# Designing a minibinder against an AraC-type arabinose-binding/dimerisation domain

The target is a Pseudomonadota protein containing an AraC-type arabinose-binding/dimerisation domain.

Target sequence: MSQQQSADWVRLAQSPSRTERIEAFFGGHGYEPHRHDTYAIGQTIAGVQSFHYRGGLQHSLPGGTMVLHPDEIHDGEAGTEAGFHYRMVYIEPALIQKILGGRPLPFIPGGLSADPRLRCAALPLLKAVTDTFEPLEEEDALYDGADPGRCRRPTFPSPGV

Starting 63-residue binder: MGEEDYTNKQLIIFAKNILGADKEEREELKKKSKEEIIEFIKKRAGYYPHPAKFVDGEIKILF

The site on the target combines strand residues, including V10, L12, E20, I22 and F26, with loops carrying D8, H29 and the stretch from E32 to T38. In the starting model, the binder lays helix 1 across this surface and pairs strand 2 with the target backbone at D8 and V10.

All structures and outcomes described here come from computation, and none has been measured. Each trial is compared with the reference, the best design so far, which is initially the starting binder. Changes always refer to binder residues.

Trial 1. R26E and I61V together are predicted to impair binding. In the reference, R26 on helix 2 forms a salt bridge with target D37, while I61 on strand 2 rests against target F26. Glutamate could repel D37, and valine has less reach toward the ring. The variant cannot be placed reliably, so both explanations are tentative.

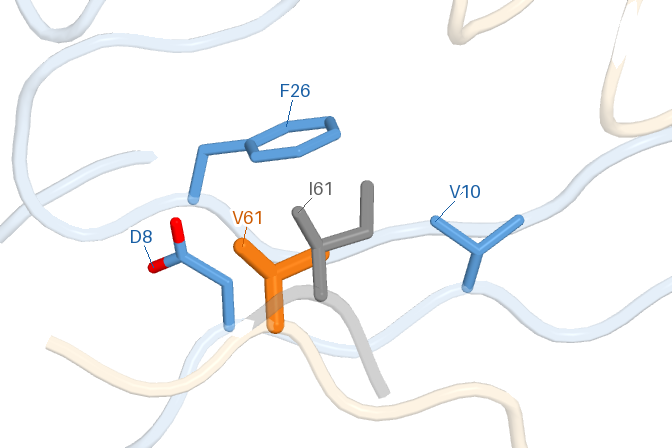
I61V near target D8, V10 and F26, with the old side chain gray, the new one orange and target residues blue. Each close-up shows one of several predicted models, with close polar atoms joined by dashes; the text counts only contacts that most of the models share.

Trial 2. With E58R, predicted affinity is lower. E58 on strand 2 lies against target W9 and forms a salt bridge with target R11. The variant has no dependable pose, but replacing an attractive charge pair with two arginines is a likely cause.

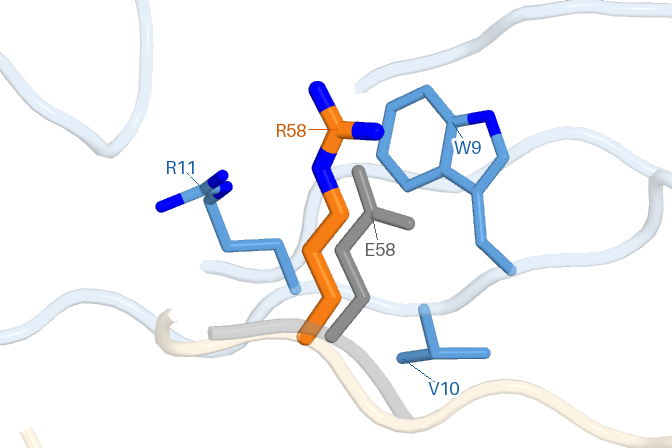
E58R with target W9, V10 and R11.

Trial 3. The pair K16I and A52V comes out ahead in the prediction. On helix 1, K16 had salt bridges to target E20 and D37, whereas isoleucine only grazes target H34, R35 and H36. Position 52, on strand 1, makes no lasting contact either way. Nearby, binder K9 now meets target E20, and binder I18 gains a backbone hydrogen bond to target E32. These adjustments may offset the lost bridges. Both changes enter the reference.

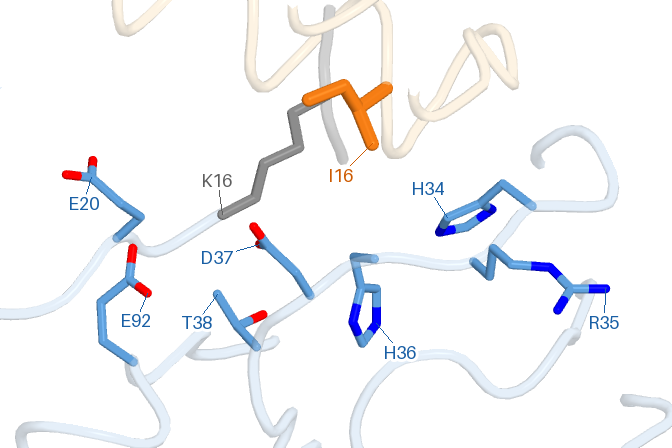
K16I with target E20, H34, R35, H36 and D37.

Trial 4. E58L with K60N makes predicted binding much weaker. On strand 2, leucine cannot keep the salt bridge of E58 with target R11, and asparagine replaces a lysine that lay against target A7. No reliable pose emerges, though the result agrees with trial 2 in suggesting that the acid at 58 matters.

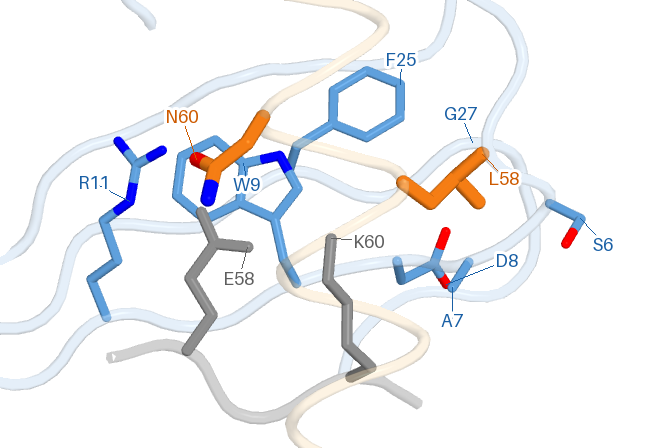
E58L and K60N, laid onto the earlier design's pose, near target A7, W9 and R11.

Trial 5. P49G is predicted to be beneficial. Neither residue at this loop position holds a contact with the target, and binder K60 loses its contact with target A7, so the interface does not explain the gain. Glycine may let the loop relax in a way that proline forbids. The change is kept.

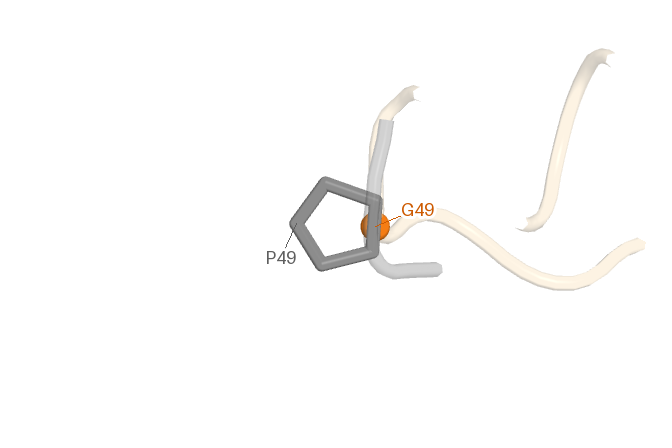
P49G, with no target residue close enough to draw.

Trial 6. Y6L combined with G46N is predicted to be neutral. Leucine in the N-terminal loop takes over the tyrosine's contact with target L12, and position 46 on helix 3 stays out of the interface. Either both changes matter little or their effects cancel. The reference stands.

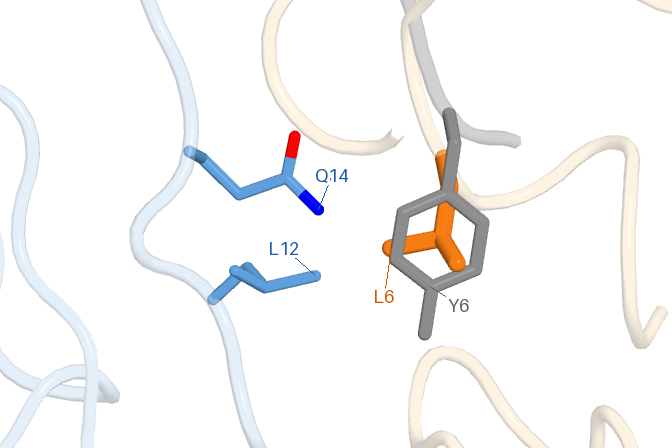
Y6L with target L12 and Q14.

Trial 7. Predicted affinity is higher with I16K and H50K. Unlike isoleucine, the restored K16 forms a salt bridge with target E20 and a hydrogen bond to target T38. In the loop, K50 reaches the backbone of target H29, where histidine made no steady contact. The pose shifts, and binder F14 regains target L12. Both lysines plausibly help by donating hydrogen bonds at long reach, and both are carried forward.

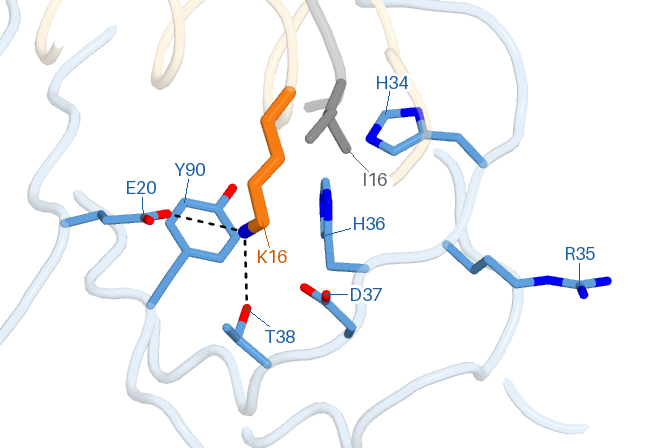
I16K with target E20, H36, D37 and T38.

Trial 8. K50S and I61N fall far behind in the prediction. Serine loses the hydrogen bond to target H29. Asparagine at 61 gives up both the backbone pairing with target D8 and the contact with target F26, merely brushing the target's N-terminal segment. A polar side chain probably suits this aromatic neighbor poorly.

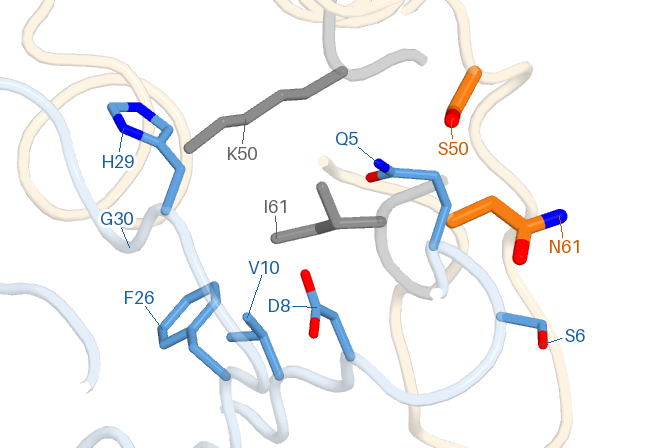
I61N and K50S with target D8, F26 and H29.

Trial 9. K50N with I61T is predicted to impair binding severely. Threonine, branched like isoleucine, preserves the backbone bond to target D8 but loses the side-chain contacts with target D8 and F26. Asparagine at 50 does not reach target H29. Strand pairing alone thus seems insufficient, although the two losses cannot be separated.

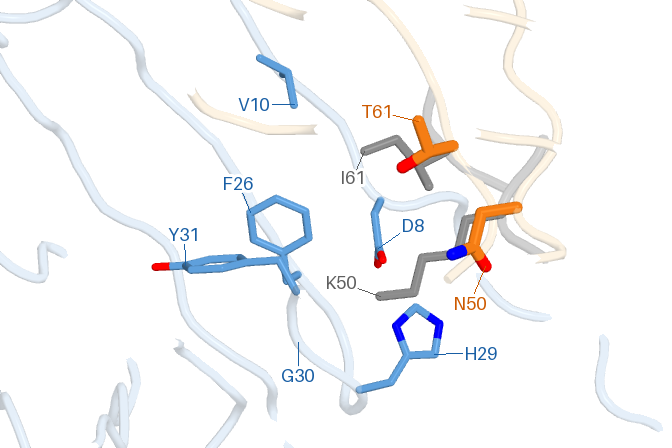
I61T and K50N with target D8, F26 and H29.

Trial 10. K42I gives much lower predicted affinity. This helix 3 position has no steady target contact before or after. Elsewhere, binder N17 loses its backbone bond to target H34, and binder I18 and I61 leave target I22 and F26, respectively. The effect appears indirect, perhaps arising from altered packing within the binder.

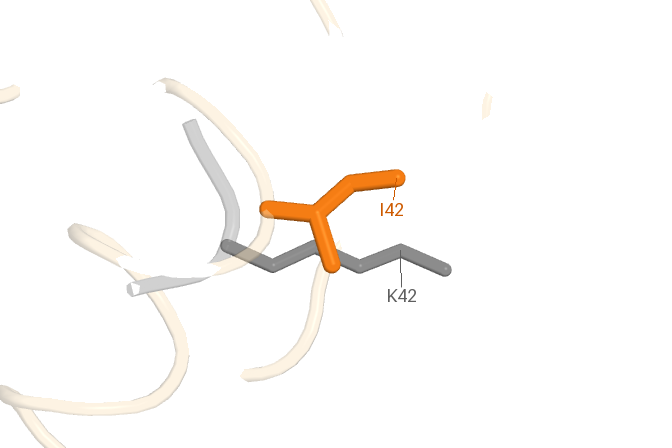
K42I, with no target residue near enough to be shown.

Trial 11. With I13L, K16A and G20S, predicted binding is far weaker. L13 on helix 1 keeps target E20 and I22 and adds target Y90, while S20 in the following loop bonds to the backbone of target E32. However, alanine at 16 drops the bonds to target E20 and T38, and binder N17 also loses its bond to E20. The new contacts apparently fail to compensate.

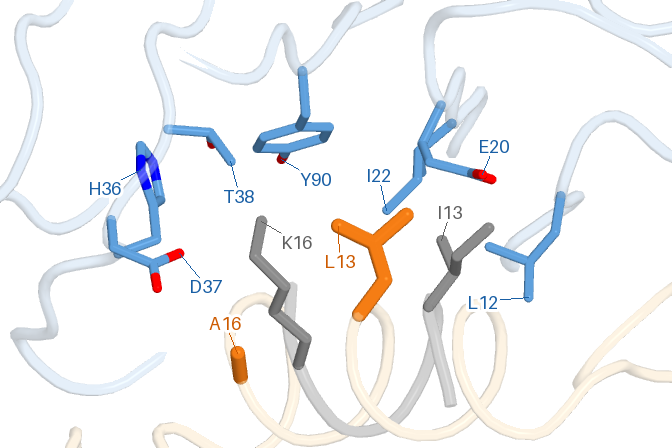
I13L and K16A with target E20, I22, T38 and Y90.

Trial 12. K9Q, K16F and K50H are together predicted to be deleterious. Q9 on helix 1 loses a faint contact with target S17. F16 leans on target H36 in place of bonding to E20 and T38, and H50 only skims target H29. Aromatic contact seems a poor trade here for the lysines' polar bonds.

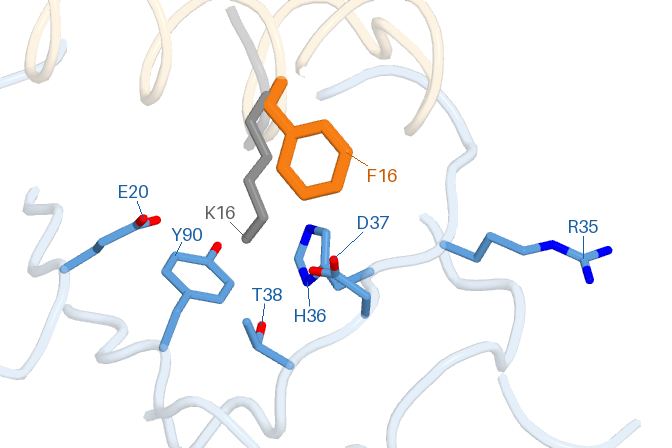
K16F with target E20, H36 and T38.

Trial 13. Y6L on its own lowers predicted affinity. The smaller leucine now hardly reaches target L12, and binder Q10 and K50 lose hydrogen bonds to target Q14 and H29. The same change was tolerated in trial 6, so its cost may depend on the shifted pose or on the absence of G46N.

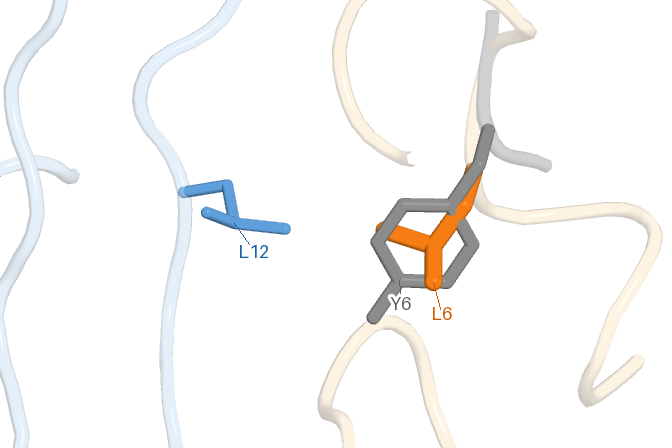
Y6L beside target L12.

Trial 14. T7S, G46N and F63Q are predicted to improve binding. The C-terminal F63 only rested against target D8, whereas glutamine donates a hydrogen bond to it, a more natural match for an acidic residue. Positions 7, in the N-terminal loop, and 46 remain without steady contacts. Q63 offers the most visible explanation, but its share is not isolated. All three changes join the reference.

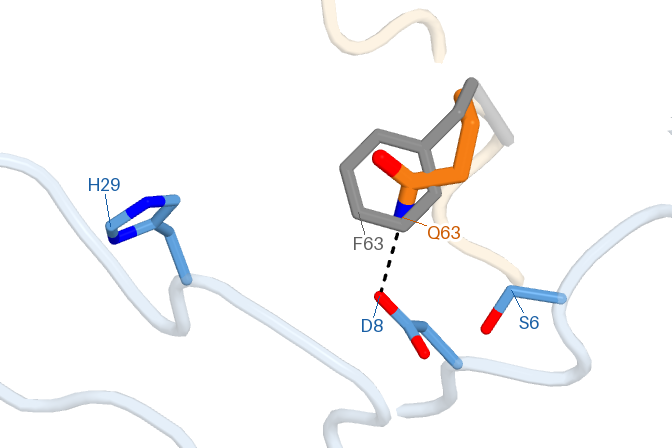
F63Q with target S6, D8 and H29.

Trial 15. I59T with I61V comes out well behind in the prediction. T59 on strand 2 retains the backbone bond to target V10. V61 touches target D8 but loses its backbone bond there and its contact with target F26, and binder Q63 also lets go of D8. Smaller, less hydrophobic side chains may loosen this end of the strand.

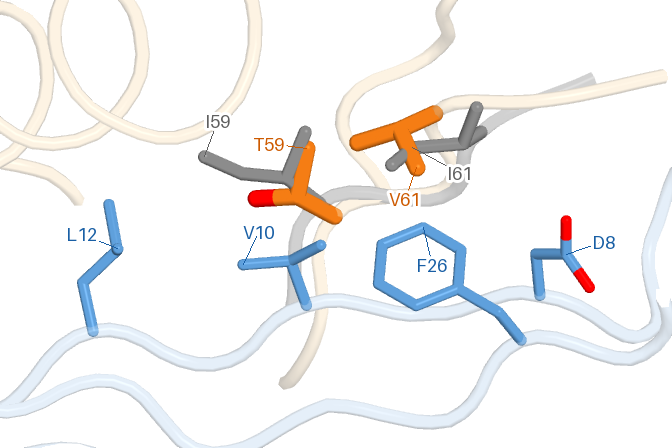
I61V and I59T with target D8, V10 and F26.

Trial 16. Predicted affinity is much lower with Y6D and I13V. Aspartate at 6 leaves the nonpolar target L12 for P16. V13 still meets target E20 and I22, though with one carbon fewer, and binder K16 loses its bond to target T38. Reduced hydrophobic coverage is a plausible cause.

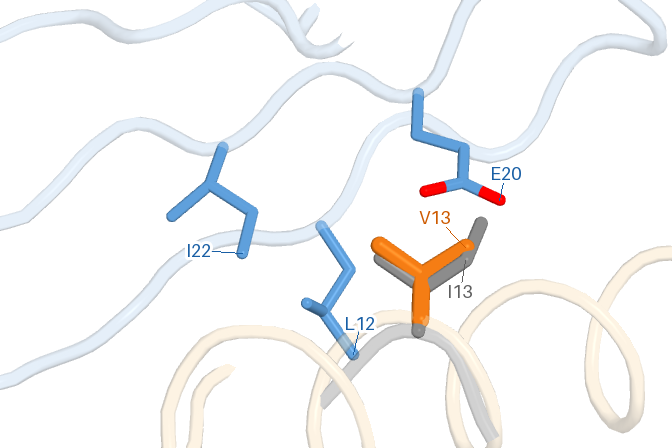
I13V with target L12, E20 and I22.

Trial 17. F14V, K16Y and K23R are predicted to be strongly deleterious. On helix 1, F14 spanned target V10 and L12, but valine reaches only L12. Y16 exchanges target E20 and T38 for H36 and D37, while R23 on helix 2 gains salt bridges with target D37 and D71. Binder N17 loses its contact with target I22 and its hydrogen bond to H36. Peripheral charge pairs do not seem to make up for a disturbed center.

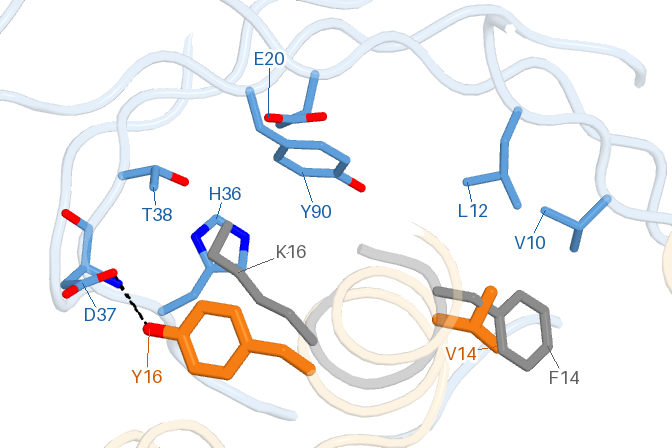
K16Y and F14V with target V10, L12, E20, H36 and D37.

Trial 18. N17R, K50E and L62E leave predicted binding weaker. On helix 1, arginine forms a salt bridge with target E20 and bonds to target T38, but it loses the asparagine's bonds to H34 and H36, and binder K16 loses T38. E50 gives up target H29 and sits near target E32, where like charges probably repel. E62, next to the C-terminus, only grazes target A7.

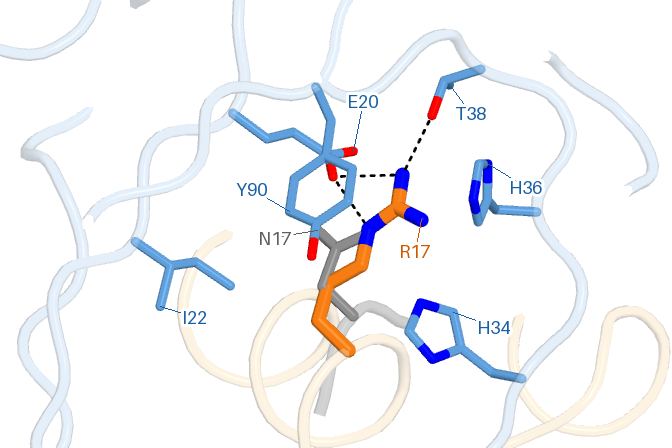
N17R with target E20, H34, H36 and T38.

Trial 19. N17F with R26Y leaves predicted affinity about the same. F17 trades side-chain hydrogen bonds for packing across target E20, I22, H36 and Y90, and keeps the backbone bond to H34. Y26 loses the salt bridge with target D37, but binder K16 and K23 now pair with that acid, which may compensate. The reference is retained.

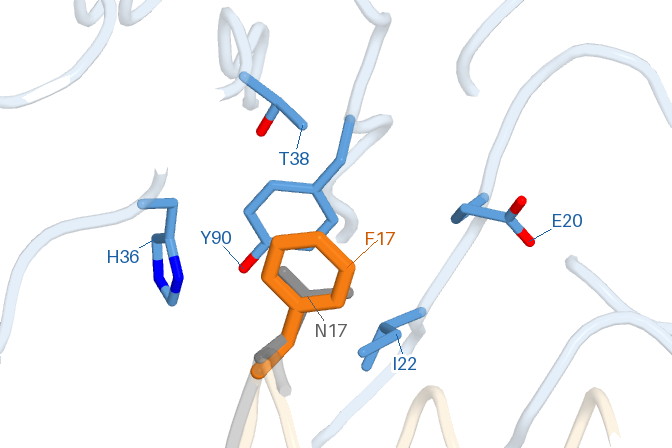
N17F with target E20, I22, H36 and Y90.

The best design is the one from trial 14, carrying T7S, G46N, P49G, H50K, A52V and F63Q. Its predicted binding is much stronger than that of the starting binder, and its interface is modelled with confidence.

Final sequence: MGEEDYSNKQLIIFAKNILGADKEEREELKKKSKEEIIEFIKKRANYYGKPVKFVDGEIKILQ

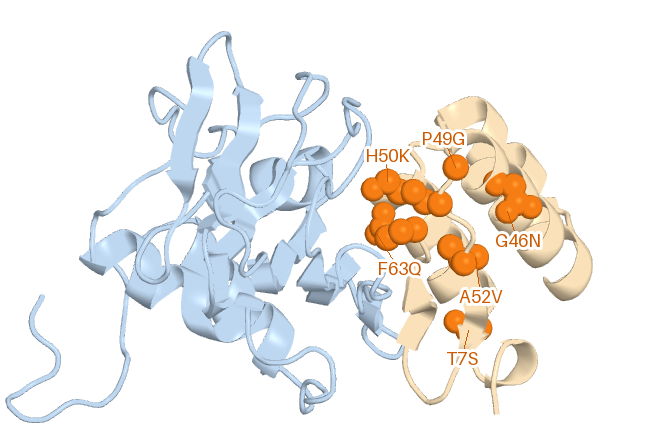
The final complex, with the target pale blue, the binder pale orange and side chains that differ from the start as orange spheres.

Against this target, the predictions favor a hydrophobic helix face beside a paired strand. Binder I13, F14 and I18 cover target V10, L12 and I22, with Y6 extending the coverage of L12. Binder I59 and I61 pair with the target backbone, and I61 also reaches target F26. Every variant that shrinks 13, 14 or 61 fares worse, though always in company with other changes.

Around this core, the predictions favor complementary polar groups: an acid at 58 for target R11, lysine at 50 for the backbone of target H29, and probably glutamine at 63 for target D8. Lysine at 16 suits target E20 and T38, although isoleucine also appears in an improved design. N17 bonds to target E20 and H36, and R26 pairs with target D37, but phenylalanine and tyrosine are tolerated at these two positions when introduced together.

The predictions argue against a positive charge at 58, acids facing target E32 or D37, and small or polar replacements in the hydrophobic core. Positions away from the interface also need care, since glycine at 49 is predicted to help and isoleucine at 42 to hurt badly, without either holding a contact with the target.